Target, a methyltransferase type 11 domain-containing protein from Cyanophyceae: MTENHLNPWFLEFTKENLKQRKNWYSSVAEAYNQARPRYSQEIITSAIKLAHLNPETTKILEIGCGPGNATVAFAKLGFSMVCLEPNPDFFHLAKHNCRNYPQVEIINTSIEEWELIPDKFDAVLAANSWHWLPPEISYDKANKTLIRNGYLILLWNMNPEPSKKISQLLAKVYQQYAPSLFKYDGKKNQKYLNIFADHVLNSGKFGELVTQQFPCEANYSIDDYLTLLNTMSPYLNLEPQIKNNLFQGLREKIINNCGDNLQVSYLSACQVACKI

Starting design, a 75-residue minibinder: MTLLEKKFQKLSEEEKKAVKELMKYMFEAMKSGLQLSEKLSKIQEKAEELSRKYGGEEKNEPIEDFYLEIMLQFL

A model of the two together, with the target as the first chain:
Amino acid sequence: MTENHLNPWFLEFTKENLKQRKNWYSSVAEAYNQARPRYSQEIITSAIKLAHLNPETTKILEIGCGPGNATVAFAKLGFSMVCLEPNPDFFHLAKHNCRNYPQVEIINTSIEEWELIPDKFDAVLAANSWHWLPPEISYDKANKTLIRNGYLILLWNMNPEPSKKISQLLAKVYQQYAPSLFKYDGKKNQKYLNIFADHVLNSGKFGELVTQQFPCEANYSIDDYLTLLNTMSPYLNLEPQIKNNLFQGLREKIINNCGDNLQVSYLSACQVACKI
Amino acid sequence: MTLLEKKFQKLSEEEKKAVKELMKYMFEAMKSGLQLSEKLSKIQEKAEELSRKYGGEEKNEPIEDFYLEIMLQFL
Repeated sequence: MTENHLNPWFLEFTKENLKQRKNWYSSVAEAYNQARPRYSQEIITSAIKLAHLNPETTKILEIGCGPGNATVAFAKLGFSMVCLEPNPDFFHLAKHNCRNYPQVEIINTSIEEWELIPDKFDAVLAANSWHWLPPEISYDKANKTLIRNGYLILLWNMNPEPSKKISQLLAKVYQQYAPSLFKYDGKKNQKYLNIFADHVLNSGKFGELVTQQFPCEANYSIDDYLTLLNTMSPYLNLEPQIKNNLFQGLREKIINNCGDNLQVSYLSACQVACKI
Repeated sequence: MTLLEKKFQKLSEEEKKAVKELMKYMFEAMKSGLQLSEKLSKIQEKAEELSRKYGGEEKNEPIEDFYLEIMLQFL
């Protein structure tokens, strides 16, 4: 029986694709800042409890802070933070959004380029950003910069979606204008969360993983919902004429079935693991 | 060894064959001049085909999991 390994091209493609990602969203930073859901009080409180954080003493390294959505949630509670963001548009938004928190430092760098400071931080935080990081670097650097018994904290807001019924109605619009963009799978987000957890445990750098998950709801205006879609990579890469036709069709279908607002739900998760 | 290679090595021989076919198909799709969304759609269709072939109506969970690992590259 032939011993088989993954195609070497795919492994090299994965490395190159990760290398390109740090600038992927530069054209959408404002839309992201506007439309992506914030982190709920419940998930922030859970992270604090599970990682034994204390705002008076804890030092947090945040990796891939984006516009500072998670940053602000911790900073307003008094936490000292160093935050890395390689994208200059997100970096400038984060500096603005965090301007009132002198205990927060935002640095325009990637985890790859950041000069490791060993045994410095009580917690390493990544919010909707960990999957972008090169795993052969990120786990090692996060482990080494953490103090003894320090924690890795991953926060996830999974993509907001309308109800199954509404999603299936919208599928008809996708079928007409951009059939490649839509397949409803009500279990996909849980499967991704399970994969994220498996990656942490298989890293060999973190253990004793605890996960807490919360169903969340939000209301979006139609414009905000379309803005949210436009922060996602498949939509960013869509031809402008196709995107315009798709979004017009989505708008019309939503108006006719839901009115001016769309209720969505998403799964929010906190994954906390201890340094090995 | 990468996390993907570790997962691959745990598959049955038939599952390894299917995943290698999916990876070859992905490679050819990514070389095409198609839009990213079209490339992803073709990869998804192939993954569904292979999942049904080895799992029938219940789909093959390991093949589905590898498809999701591929899609993480584009989240």

Binder helices 1 and 2 lay mainly against the target's N-terminal segment, around Leu6, Trp9, Phe10 and Phe13. Helix 3 met target Ser180, Lys183 and Asn237, while helix 4 ran along target Lys191, Tyr192, Ile195 and His199. Every structure and binding effect described here was predicted by computation, not measured.

## Mutant 1: position 68

Changing leucine 68 to tyrosine, in binder helix 4, improved the modelled interface. Leucine had rested against target Lys191, Tyr192 and Ile195. Tyrosine exchanged Ile195 for Lys188 and hydrogen-bonded to target Asp185, while binder Glu61 and Asp65 gained salt bridges to Lys191. A ring with a polar tip probably suited this partly charged patch. The mutant became the working design.

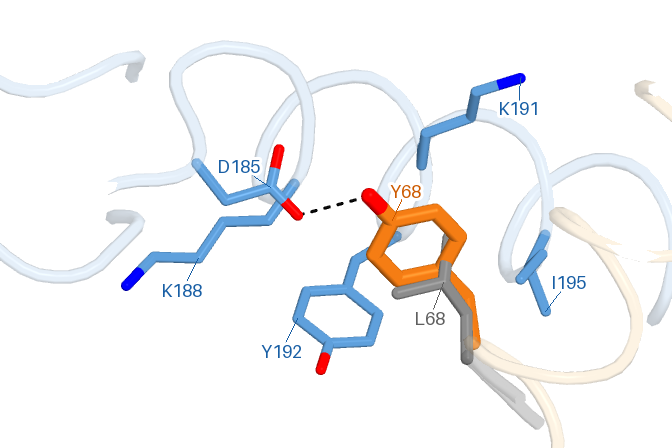
Leucine 68 (gray) to tyrosine (orange), with target Asp185, Lys188, Lys191, Tyr192 and Ile195 in blue. Each close-up shows one of several predicted models, with close polar atoms joined by dashes; some don't hold up in repeat predictions, and the text doesn't count them.

## Mutant 2: positions 5, 8, 61 and 68

With glutamate 5 to phenylalanine, phenylalanine 8 to histidine, glutamate 61 to glutamine and tyrosine 68 to glutamine, the modelled interface deteriorated sharply. Binder Glu5 and Phe8 had held target His5 and Leu6, Glu61 had paired with target Lys191, and Tyr68 had bonded to target Asp185. The mutant could not be placed reliably, so its contacts were unknown, and no single mutation could be blamed.

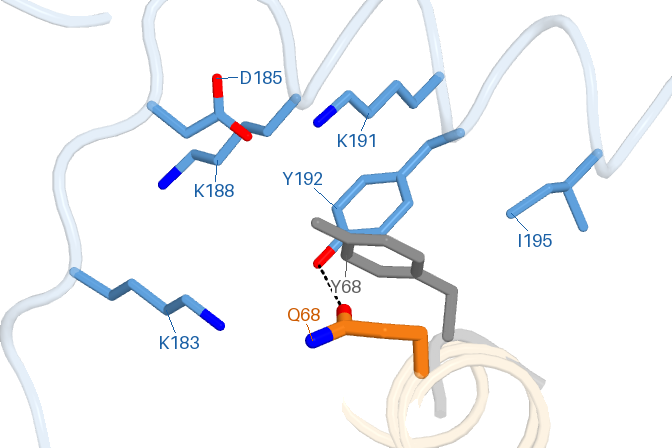
Tyrosine 68 to glutamine, with target Asp185, Lys188, Lys191 and Tyr192.

## Mutant 3: position 44

Mutating glutamine 44 to glycine, in helix 3, left the modelled interface essentially unchanged. Glutamine's contact with target Lys183 all but vanished with the side chain, suggesting that it had contributed little. The mutation was not kept.

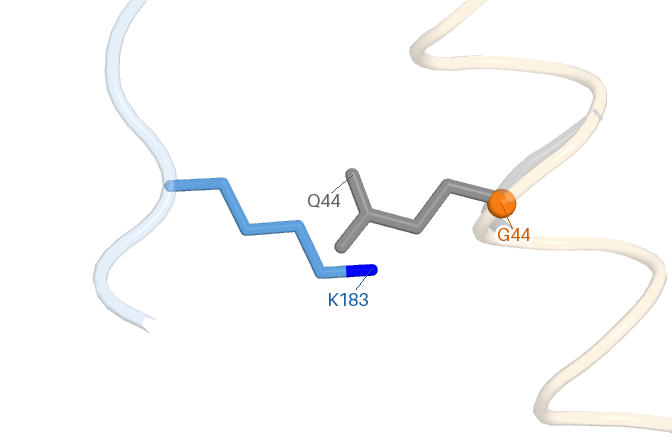
Glutamine 44 to glycine, beside target Lys183.

## Mutant 4: position 27

The mutation of phenylalanine 27 to glutamate, in helix 2, improved the modelled interface and was carried forward. Both side chains lay against target Trp9, so the local contact did not explain the gain. A nearby rearrangement may have contributed: binder Lys20 gained hydrogen bonds to target His5 and Asn7, while binder Glu5 traded its bonds to His5 and Leu6 for contact with target Leu11.

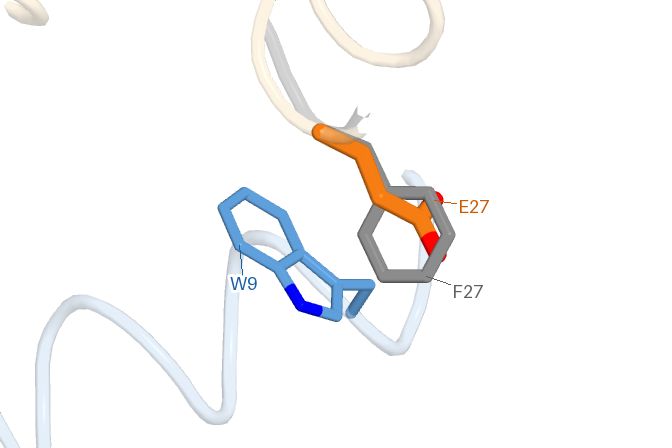
Phenylalanine 27 to glutamate, beside target Trp9.

## Mutant 5: position 23

On changing methionine 23 to arginine, the modelled interface deteriorated greatly. Arginine kept methionine's contacts with target Asn7 and Phe10, reached Trp9 and hydrogen-bonded to Asn7, but binder Lys20 lost its bonds to target His5 and Asn7. Placing a charge against this aromatic patch plausibly cost more than the new contacts returned. Methionine stayed.

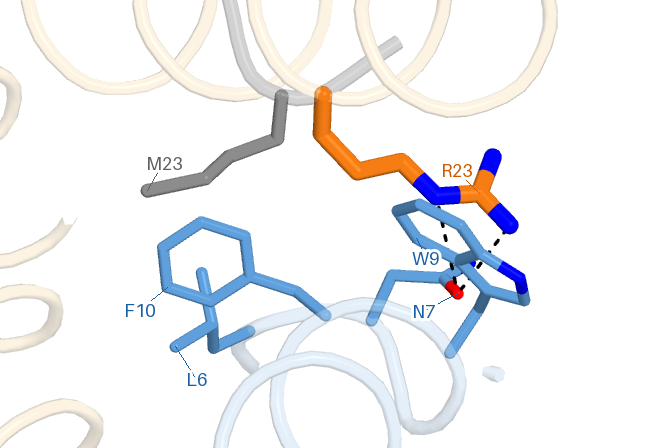
Methionine 23 to arginine, with target Leu6, Asn7, Trp9 and Phe10.

## Mutant 6: position 26

Methionine 26 to valine, also in helix 2, made no appreciable difference to the modelled interface and was set aside. Methionine had spanned target Trp9, Phe10 and Phe13, whereas the shorter valine reached only Trp9. Binder Glu5 regained its hydrogen bonds to the target's N-terminal segment as binder Lys20 lost its own.

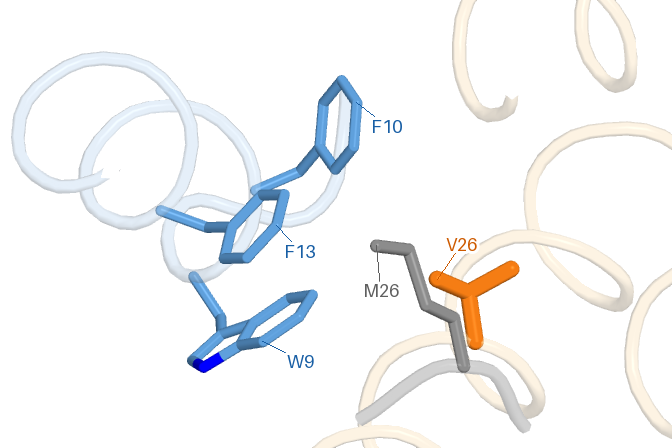
Methionine 26 to valine, with target Trp9, Phe10 and Phe13.

## Mutant 7: position 26

With methionine 26 to phenylalanine, the modelled interface held steady. The ring touched the same target residues, Trp9, Phe10 and Phe13, and apparently served as an equivalent hydrophobic filler. The working design retained methionine.

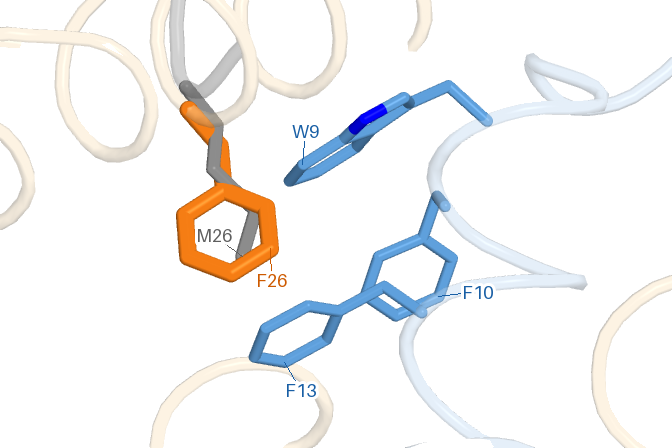
Methionine 26 to phenylalanine, with target Trp9, Phe10 and Phe13.

## Mutant 8: position 24

Changing lysine 24 to asparagine, in helix 2, left the modelled interface much as it was. Lysine had only grazed target Asn7, while asparagine hydrogen-bonded to it. Binder Glu64, however, lost a salt bridge to target Lys191, perhaps offsetting the gain. The mutation was not adopted.

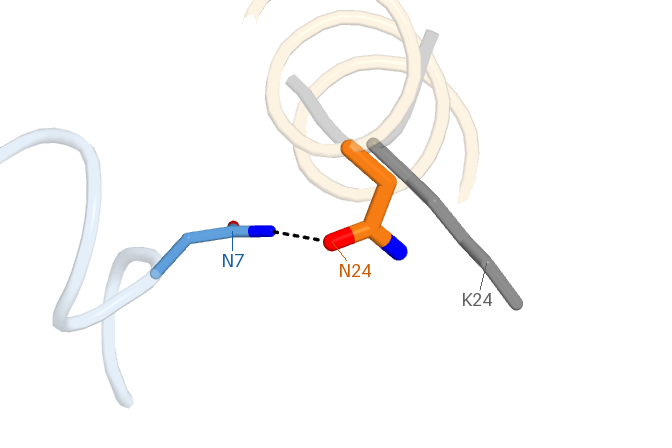
Lysine 24 to asparagine, beside target Asn7.

## Mutant 9: positions 5, 13, 20 and 38

This mutant combined glutamate 5 to leucine, glutamate 13 to aspartate, lysine 20 to alanine and glutamate 38 to arginine, and the modelled interface deteriorated. Alanine lost lysine's salt bridge to target Glu3 and its hydrogen bonds to His5 and Asn7. Binder Leu5 touched target Leu6 as well as Leu11, position 13 remained peripheral, and position 38 stayed against target Ser180. Losing Lys20 was a plausible cause but was not tested alone. None of the four was kept.

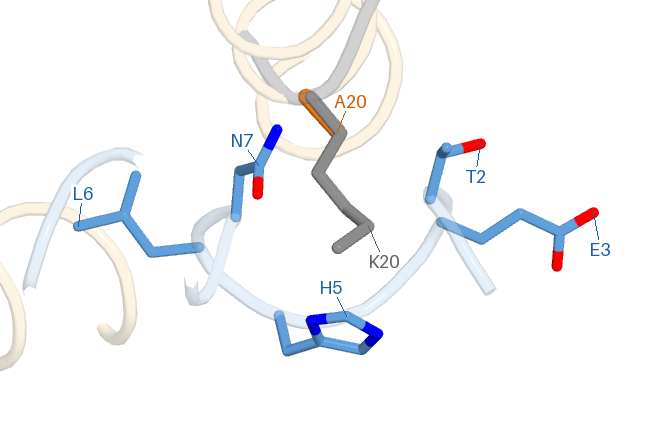
Lysine 20 to alanine, with target Glu3, His5 and Asn7.

## Mutant 10: position 44

After glutamine 44 to glutamate, the modelled interface was about the same. Although the new charge complemented target Lys183, glutamate simply rested against it as glutamine had, without forming a salt bridge. Glutamine was retained.

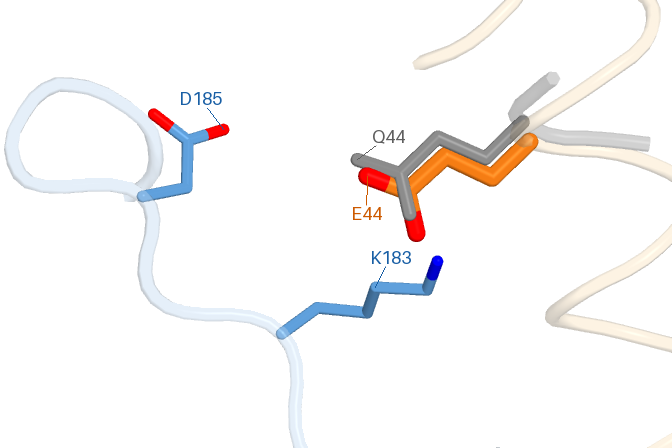
Glutamine 44 to glutamate, with target Lys183 and Asp185.

## Mutant 11: positions 26, 45, 48 and 75

Together, methionine 26 to phenylalanine, glutamate 45 to aspartate, glutamate 48 to aspartate and leucine 75 to tyrosine improved the modelled interface. Phe26 preserved the contacts with the target's aromatic patch, and the salt bridge to target Lys183 passed from binder position 48 to 45. At the binder's C-terminus, leucine had touched target His131 and Tyr192. Tyrosine left His131, kept Tyr192, reached Met158 and Asn159, and hydrogen-bonded to the Asn159 backbone.

Phe26 alone had been neutral, which pointed toward the other mutations without separating them. All four entered the working design.

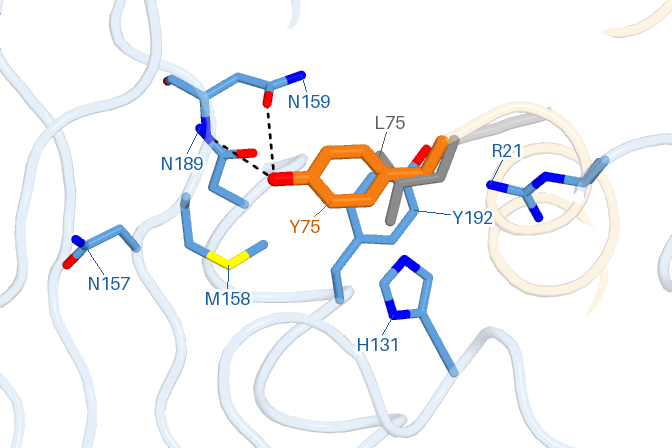
Leucine 75 to tyrosine, with target His131, Met158, Asn159 and Tyr192.

## Mutant 12: position 26

Phenylalanine 26 to isoleucine caused a large deterioration of the modelled interface and was discarded. The ring had covered target Trp9, Phe10 and Phe13, while isoleucine scarcely reached Trp9. Lost packing was an incomplete explanation, because valine, also branched near the backbone, had been tolerated. The mutations adopted since then may have made this position more sensitive.

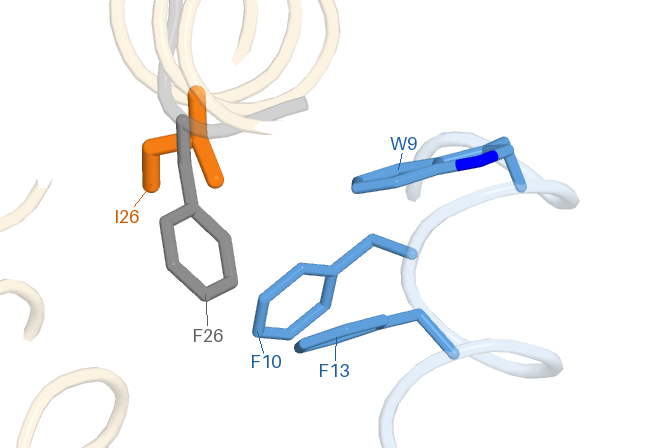
Phenylalanine 26 to isoleucine, with target Trp9, Phe10 and Phe13.

## Mutant 13: position 35

With glutamine 35 to serine, in the loop between helices 2 and 3, the modelled interface deteriorated. Glutamine had brushed target Asn237, Leu238, Glu239 and Ile242, whereas serine made no lasting contact. These light contacts may have mattered collectively, and the longer side chain was kept.

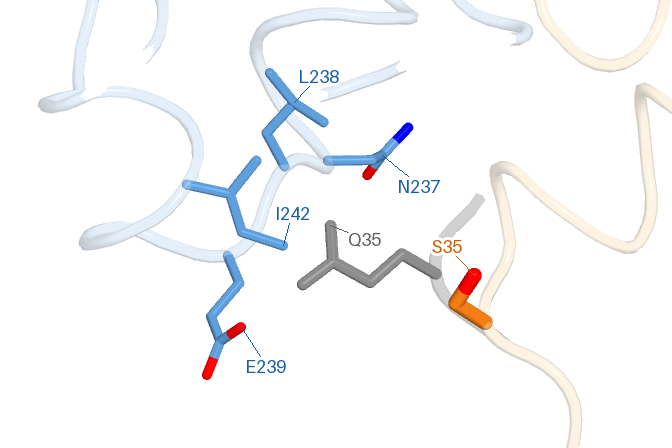
Glutamine 35 to serine, with target Asn237, Leu238, Glu239 and Ile242.

## Mutant 14: position 68

Returning tyrosine 68 to leucine made the modelled interface deteriorate. Leucine regained target Ile195 but lost Lys188 and the hydrogen bond to Asp185, and the salt bridges from binder Glu61 and Asp65 to target Lys191 disappeared. This mirrored the first mutant and supported a role for tyrosine in both backgrounds. Tyrosine remained.

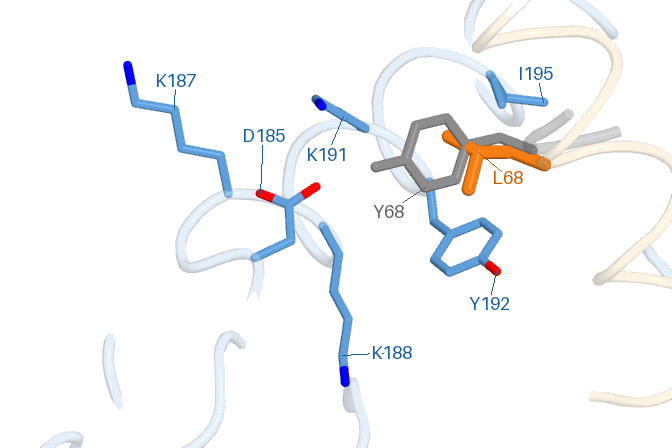
Tyrosine 68 to leucine, with target Asp185, Lys188, Lys191, Tyr192 and Ile195.

## Mutant 15: position 36

Following leucine 36 to threonine, in helix 3, the modelled interface deteriorated. Leucine had lain against target Ser233 and Asn237, while threonine held no steady contact. Reach and shape seemed to count for more than matching the polarity of these neighbors, and leucine was retained.

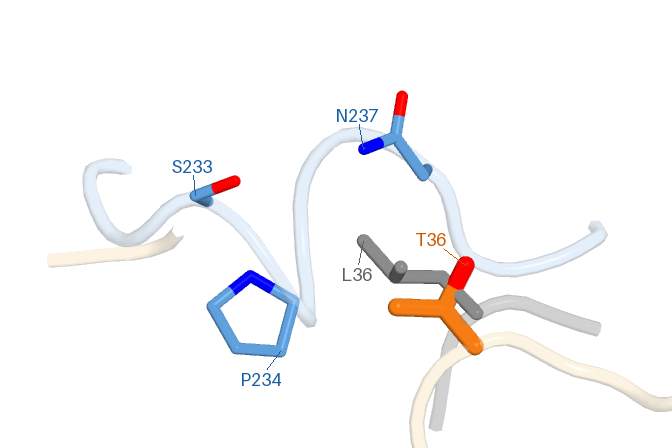
Leucine 36 to threonine, with target Ser233, Pro234 and Asn237.

## What the predictions favored

Mutant 11 was the best design overall, with a confidently modelled interface that was greatly improved over the start. It differed from the starting binder by Phe26, Glu27, Asp45, Asp48, Tyr68 and Tyr75.

Final design: MTLLEKKFQKLSEEEKKAVKELMKYFEEAMKSGLQLSEKLSKIQDKADELSRKYGGEEKNEPIEDFYYEIMLQFY

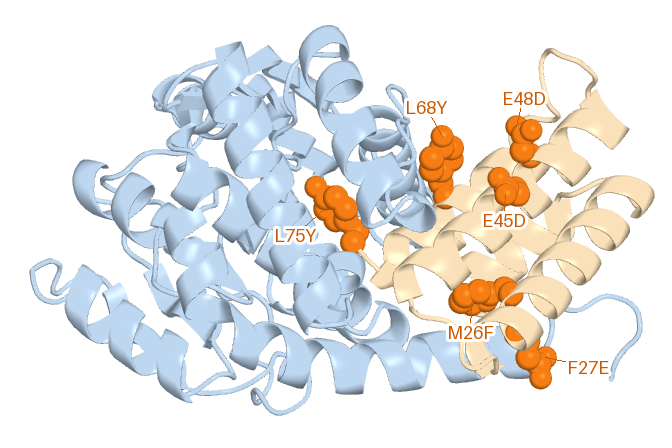
The final complex, with the target in pale blue, the binder in pale orange and side chains that differ from the start as orange spheres.

The predictions most clearly favored tyrosine at binder position 68, bonded to target Asp185 and accompanied by acidic residues facing target Lys191. Against the target's Trp9, Phe10 and Phe13, they favored methionine at 23 and a large hydrophobic side chain at 26, but glutamate over phenylalanine at 27. Near target Asn237, they preferred the reach of binder Gln35 and Leu36. Binder Lys20, Asp45 and Tyr75 made useful-looking polar contacts, though their support came only from combined mutations. Positions 24 and 44 tolerated the changes tried.

The predictions argued against arginine at 23, isoleucine at 26 in the final background, leucine at 68, and short polar side chains at 35 or 36.